# Editing a minibinder against ribosomal protein uL22c

The surface this binder covers on uL22c, a large ribosomal subunit protein from asterid plants, is made of helices and neighboring loops. It presents a mixture of charged, polar and nonpolar side chains to a helical minibinder of 67 residues.

Target sequence: MLNKRERDVYALGRYIAMSAHKARRVINQINGRSYAETLMILDLIPYRAAYPILKLVYSAAANAGLVLGSNKDNLIISKAEVNGGTTVKKFKPRARARGHNYPIKRPTCHIKIVVKDISF

Starting binder: PQSFAEIRANVQAERRVVREMTRRHGLTADEGEDIIDAFDVSPAELRRMSDEDVDALVARARRRAAQ

Predicted complex (target, then binder):
Amino acid sequence: MLNKRERDVYALGRYIAMSAHKARRVINQINGRSYAETLMILDLIPYRAAYPILKLVYSAAANAGLVLGSNKDNLIISKAEVNGGTTVKKFKPRARARGHNYPIKRPTCHIKIVVKDISF
Amino acid sequence: PQSFAEIRANVQAERRVVREMTRRHGLTADEGEDIIDAFDVSPAELRRMSDEDVDALVARARRRAAQ
């Protein structure tokens, strides 16, 4: 536990069903913001992308409460990272009409939400 | 850092463009979002896109998919 005092408290989401690019659009809006502001921003975003990220923010805050005894009022999103990318860039708007199938890949990404307690 | 009003406006602009893609071109919302993502269309671009700009973007996407 030596690294807890100066180490990140975080939540990690693996294989989230959205592209890294779409996830970054959401993540860039919350990076550096307080927990309260983050919840407000995620409520404004009606994307399917917002919900998985909201769950991770809840998890990171819960982890901070358990590990550090933190009050949610003192938490900020210190780092939000997205890893992953698309493997296939083909777009297939109406393949069903001809029977020719261009694969539409459903990219995934990995998201890490790191929080810090500013009262330390 | 963007204001909450700017974030809301950007979200509304994307929703408008996706709705026009659905209405004018028969795309699903997921397909419309994928096109925006694939061409890295910025929120500023989305806010100023005319219906004709939307049509052009969809045509570009269909040409790419056909090749």

Every structure and binding effect described here is inferred by computation, not observed in an experiment. Each round edits the best design so far, called the parent, and is compared with it. Edited residues always belong to the binder.

## Round 1: D37→Y

D37, in binder helix 2, hydrogen-bonds to target S19 and H21 and rests against that histidine. What happens with a tyrosine here?

Prediction: The edit is disfavored by the calculation, and the parent stays. No reliable pose emerges, so new contacts cannot be read. A bulky ring may fit poorly where a small acid made polar contacts.

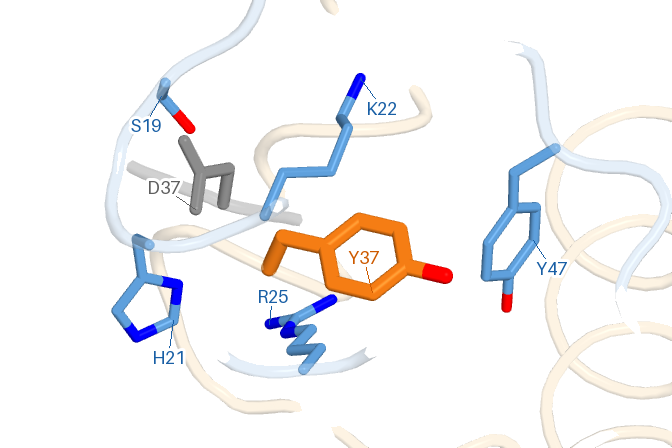
D37→Y laid onto the parent's pose near target S19, H21 and K22, with the old side chain gray, the new one orange and target residues blue. Dashes in these pictures mark polar contacts in a single prediction; the discussion ignores those that don't recur across predictions.

## Round 2: E14→G and R15→N

In helix 1, E14 forms a salt bridge with target R25, while R15 grazes target P46. How do glycine and asparagine fare?

Prediction: The pair ranks lower and is dropped. The binder cannot be placed with confidence. Glycine removes the bridging acid and both replacements tend to weaken helices, but their effects cannot be separated.

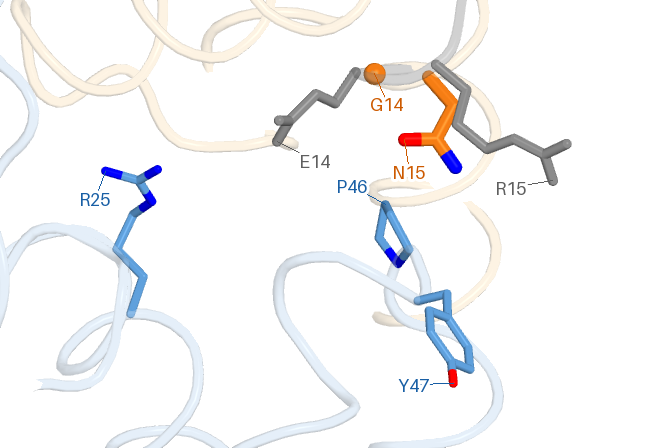
E14→G and R15→N with target R25, P46 and Y47.

## Round 3: V11→W

V11, also in helix 1, sits against target P46. What does a much larger side chain do?

Prediction: The calculation favors W11, which joins the parent. In a shifted pose, it lies against target R25, V26, Q29, I45 and P46 and hydrogen-bonds to Q29. Binder E14 gains a salt bridge to target K22, while binder D37 stops packing against target H21. The indole probably suits this patch by combining a broad nonpolar face with a hydrogen-bond donor.

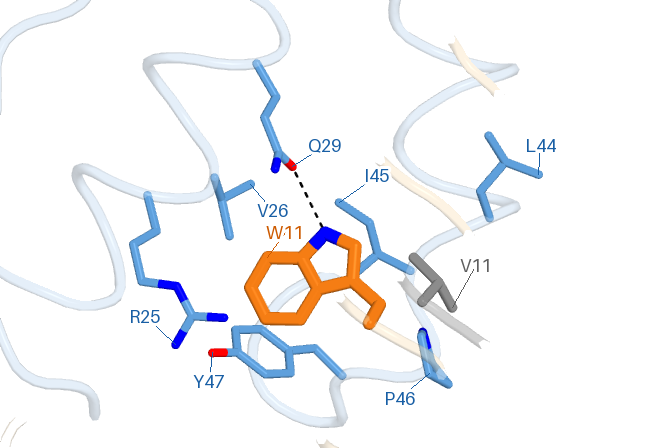
V11→W among target R25, V26, Q29, I45 and P46.

## Round 4: D40→E and V41→Y

In the loop after helix 2, D40 packs against and hydrogen-bonds to target H21, while V41 has no consistent partner in this parent. What comes of enlarging both?

Prediction: This design ranks higher, and both edits are kept. The pose moves, E40 retains the packing without the hydrogen bond, and Y41 only brushes target H21. These contacts do not explain the gain, and neither edit can claim it alone.

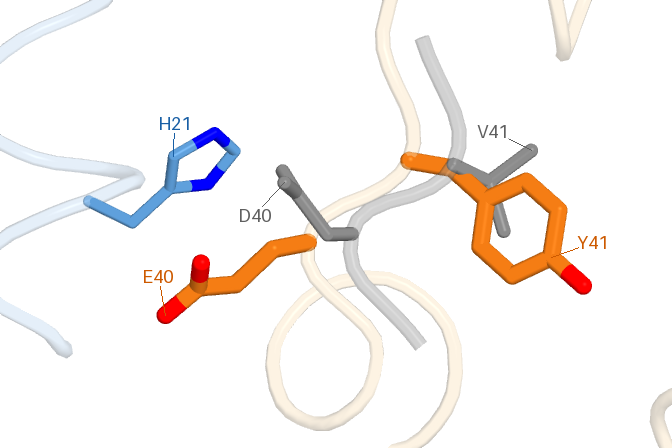
D40→E and V41→Y beside target H21.

## Round 5: D30→E

D30, in helix 2, meets target R48 through packing and a backbone hydrogen bond. Does the length of the acid matter?

Prediction: The ranking is essentially unchanged, so D30 stays. E30 still leans on target R48, without the hydrogen bond, and binder A65 picks up contact with target P103. With the charge preserved, these small differences may cancel.

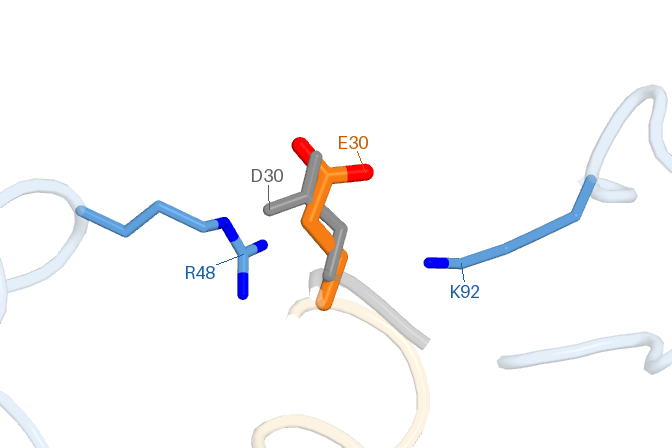
D30→E with target R48 and K92.

## Round 6: I7→L and D37→E

I7, in helix 1, nestles against target Q29 and I41. Binder D37 hydrogen-bonds to target S19 and contacts target K22. How are two conservative edits received?

Prediction: They are disfavored, and neither is kept. L7 has the same partners, and E37 keeps the hydrogen bond but leaves target K22. As the pose shifts, binder Q2 loses its hydrogen bond to target Q29 and binder E40 its packing on target H21. Shape seems to matter at one or both positions.

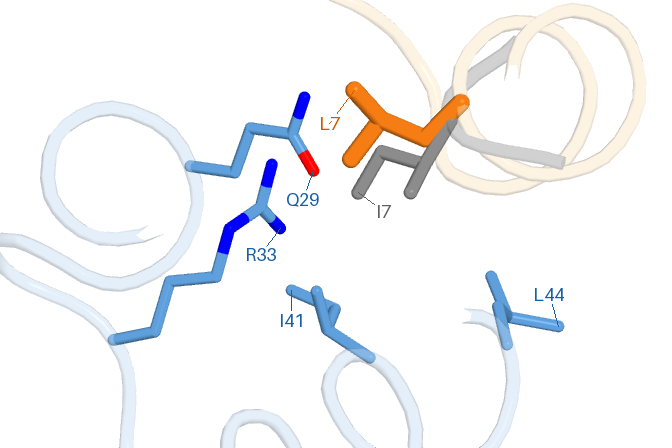
I7→L near target Q29, I41 and L44.

## Round 7: I35→Y and P43→D

I35, in helix 2, makes no lasting contact, and P43, in helix 3, just reaches target R25. What do a tyrosine and an aspartate change?

Prediction: The pair ranks higher and enters the parent. Y35 packs against target I104, and D43 forms a salt bridge with target R25. The pose adjusts, with binder D37 trading its hydrogen bond to target S19 for a salt bridge to target K22, and binder E33 replacing D30 in packing against target R48. Covering a nonpolar side chain and pairing a charge could both contribute.

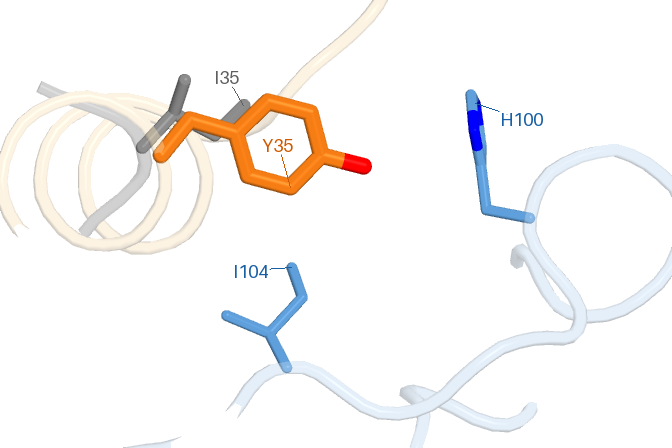
I35→Y with target H100 and I104.

## Round 8: Q2→F and F39→Y

Q2, near the binder's N-terminus, makes a backbone hydrogen bond with target R33. Binder loop residue F39 has no regular target contact. How does the design respond to phenylalanine and tyrosine there?

Prediction: It ranks far lower and is discarded. F2 gives up the hydrogen bond and settles on target Q29 and I41, while Y39 skims target I104. In the altered pose, binder F4 loses target M40 and I41, and binder I7 also loses I41. The new phenylalanine may compete with its neighbors for that patch, though F39→Y could share the blame.

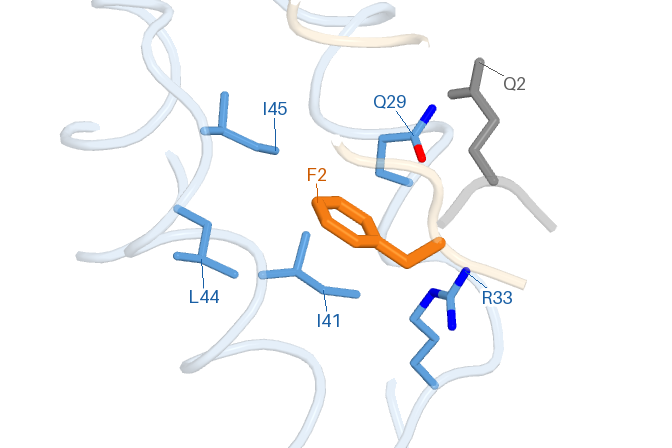
Q2→F near target Q29, R33 and I41.

## Round 9: Y35→E

Y35 rests on target I104. What if an acid replaces the ring?

Prediction: The calculation strongly disfavors the edit, and Y35 remains. There is no trustworthy pose to inspect. A charged carboxylate is probably a poor partner for isoleucine, and it adds charge to an already acidic binder helix.

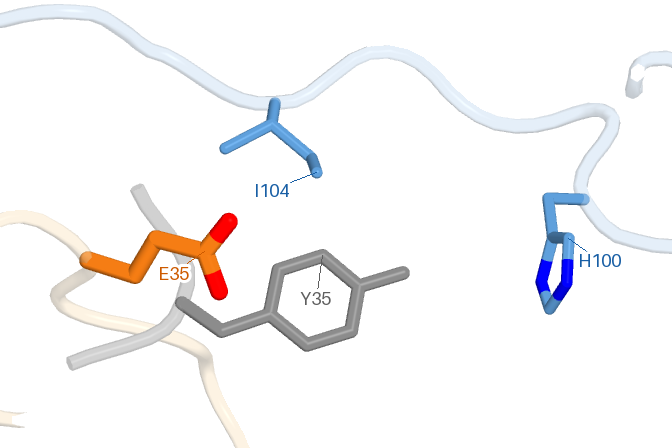
Y35→E laid onto the parent's pose beside target H100 and I104.

## Round 10: A65→M

A65, in helix 4, lightly touches target Y102, P103 and I104. Does a longer nonpolar side chain make a difference?

Prediction: The variant ranks about level with the parent and is not adopted. M65 only grazes target I104, suggesting that its extra length buries little surface.

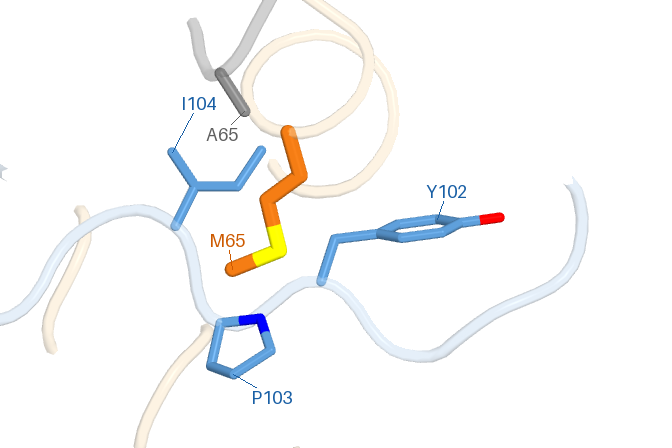
A65→M with target Y102, P103 and I104.

## Round 11: W11→V and D30→E

W11 now contacts target K22, R25, V26, I45 and P46 and hydrogen-bonds to target Q29. Binder D30 holds target R48 through a salt bridge and a backbone hydrogen bond. What follows from shrinking one and lengthening the other?

Prediction: The combination ranks lower, leaving the parent in place. The pose shifts, V11 reaches only target I45 and P46, and E30 bridges to target R106 instead. Losing the indole is the likelier cause, since V11→W alone is favored and D30→E alone is neutral in earlier parents.

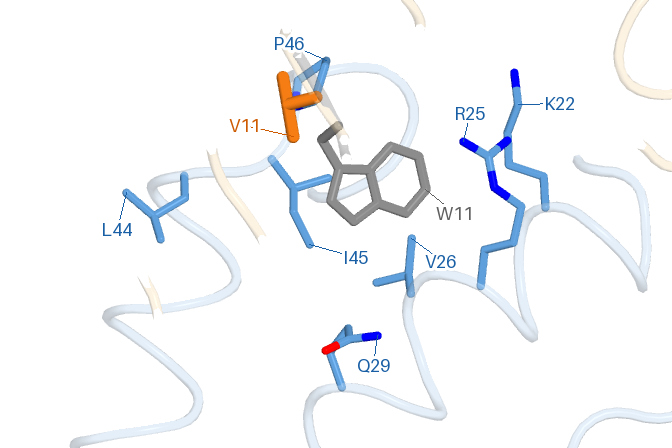
W11→V among target K22, R25, V26, Q29, I45 and P46.

## Round 12: E33→D and D37→F

Along helix 2, E33 pairs with target R48 and D37 with target K22, each through packing and a salt bridge. How do a shorter acid and an aromatic ring compare?

Prediction: Together they are heavily disfavored and are dropped. D33 bridges to target K22 and R48, while F37 lies against target M18 and K22 with no charge to pair. The loss of D37 is a plausible cause, echoing round 1, but this pair does not isolate it.

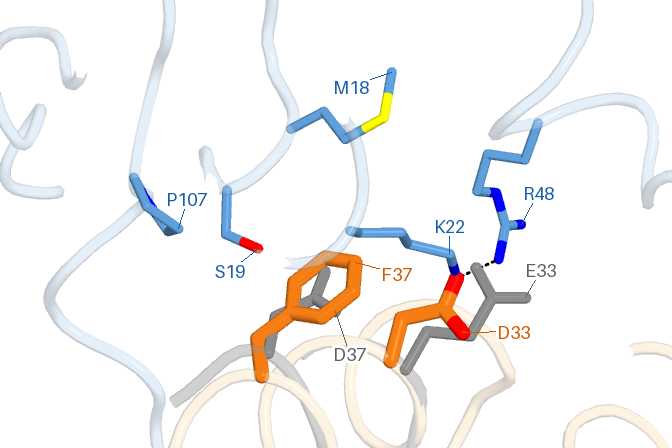
E33→D and D37→F with target M18, K22 and R48.

## Round 13: D43→K

D43 forms a salt bridge with target R25. What does reversing its charge do?

Prediction: K43 ranks far below the parent, which keeps D43. The lysine puts a positive charge close to target R25, and helix 1 loses contacts with target K22, L44 and P46. Attraction has probably become repulsion, which supports a role for the acid introduced in round 7.

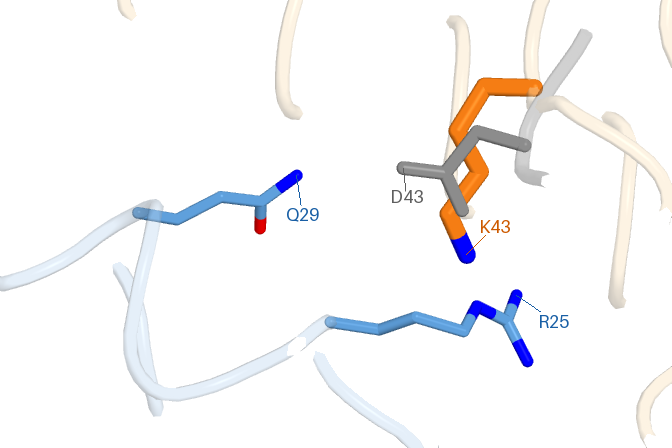
D43→K near target R25 and Q29.

## Round 14: Q2→E and Y41→V

Both residues make backbone hydrogen bonds, Q2 with target R33 and Y41 with target H21. Do their side chains matter?

Prediction: The calculation disfavors the pair, and neither edit carries forward. Both backbone bonds survive. Elsewhere, binder R15 loses packing on target P46 and binder E33 on target R48, while binder W11 gains it on target Q29. The contacts at the edited positions offer no explanation.

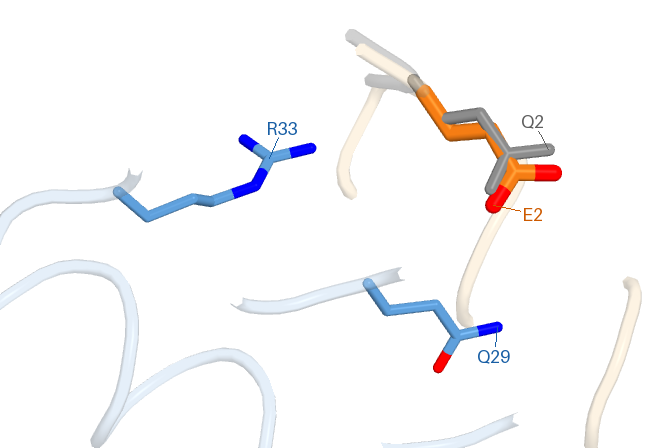
Q2→E with target Q29 and R33.

## Round 15: A66→F

A66, near the end of helix 4, has only glancing contact with target Y102. What happens when one ring is offered another?

Prediction: The ranking hardly moves, and A66 stays. F66 does pack against target Y102, and binder D34 gains contact with target I104. Packing so close to the binder's terminus may be too exposed or mobile to add much.

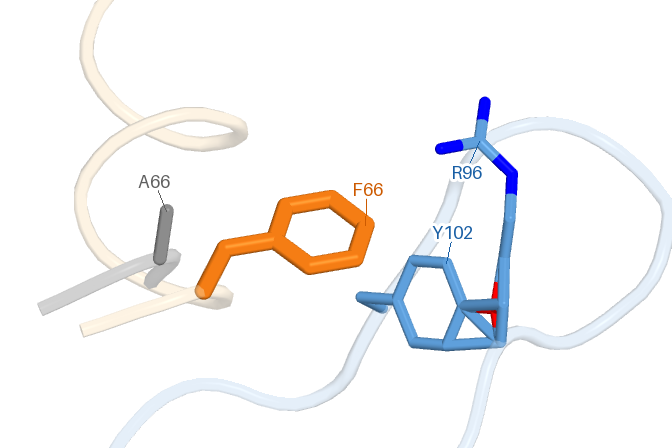
A66→F beside target R96 and Y102.

## Round 16: L27→I

L27, in the loop before helix 2, brushes target R96. Does moving the side chain's branch point have an effect?

Prediction: Isoleucine ranks lower, so leucine is retained. I27 has no stable target contact. Binder E33 loses packing on target R48 and binder D34 its salt bridge to target R106, although binder D37 regains a hydrogen bond to target S19. Branching nearer the backbone may disturb how the loop positions helix 2.

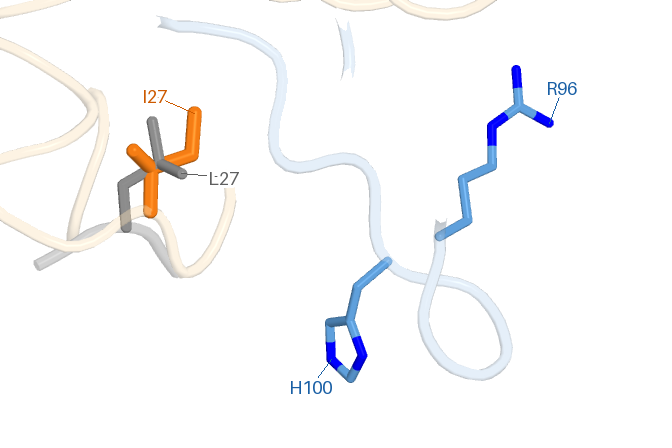
L27→I with target R96 and H100.

## Round 17: N10→D

N10, in helix 1, is only just in contact with target Q29. How does an acid compare with the amide?

Prediction: D10 is favored by the calculation and is kept. It hydrogen-bonds to target Q29, against which binder W11 now packs as well. Farther away, binder E31 and R62 gain hydrogen bonds to target N101. The carboxylate may be a better acceptor for the glutamine's amide, though the distant changes could also contribute.

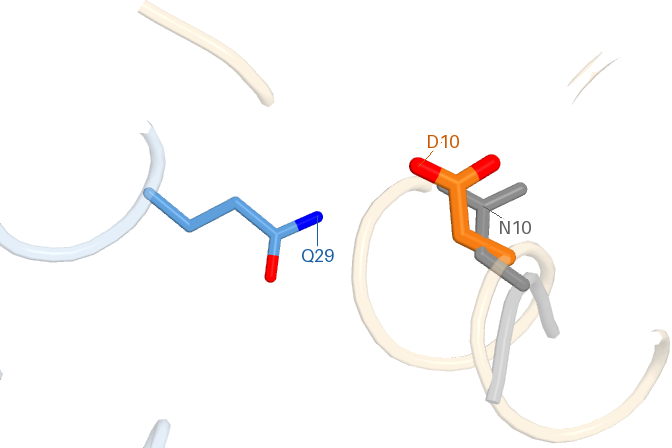
N10→D beside target Q29.

## The resulting design

The best design comes from round 17 and carries N10→D, V11→W, I35→Y, D40→E, V41→Y and P43→D. It ranks far higher than the start, and its interface is predicted with confidence.

Final binder: PQSFAEIRADWQAERRVVREMTRRHGLTADEGEDYIDAFEYSDAELRRMSDEDVDALVARARRRAAQ

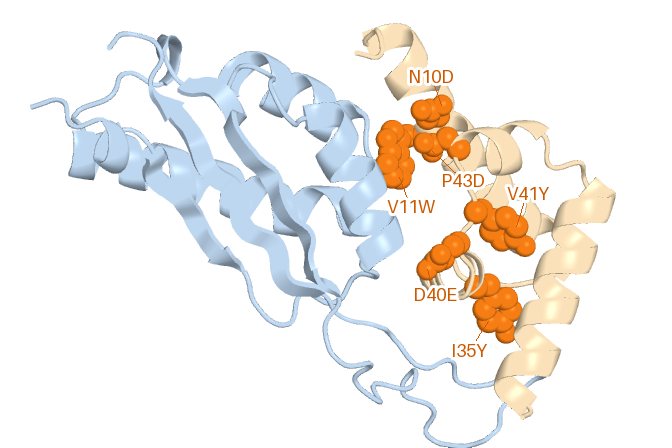
The whole final complex, with the target pale blue, the binder pale orange and side chains that differ from the start as orange spheres.

## What this target wants from a binder

The predictions favor nonpolar packing flanked by acids. On binder helix 1, tryptophan at position 11 covers the patch around target V26, I45 and P46, and aspartate at position 10 engages target Q29. Each is supported by a single-edit comparison. Binder F4 and I7 cover the area around target I41, and tyrosine at position 35 suits target I104.

The modelled acids meet the target's basic residues: binder E14 pairs with K22 and R25, binder D43 with R25, binder D37 with K22 and R48, and binder D30, E33 and D34 with R48, the last also reaching R106. Binder E40 and Y41, beside target H21, are favored as a pair.

The calculations argue against a positive charge at binder position 43, an acid at 35, valine in place of tryptophan at 11 and isoleucine at 27. Every variant that replaces binder Q2, E14 or D37 also ranks lower, though mostly alongside another edit, and extra bulk at 65 or 66 brings no clear benefit. The predictions favor large rings where they cover nonpolar surface without displacing existing packing or a paired charge.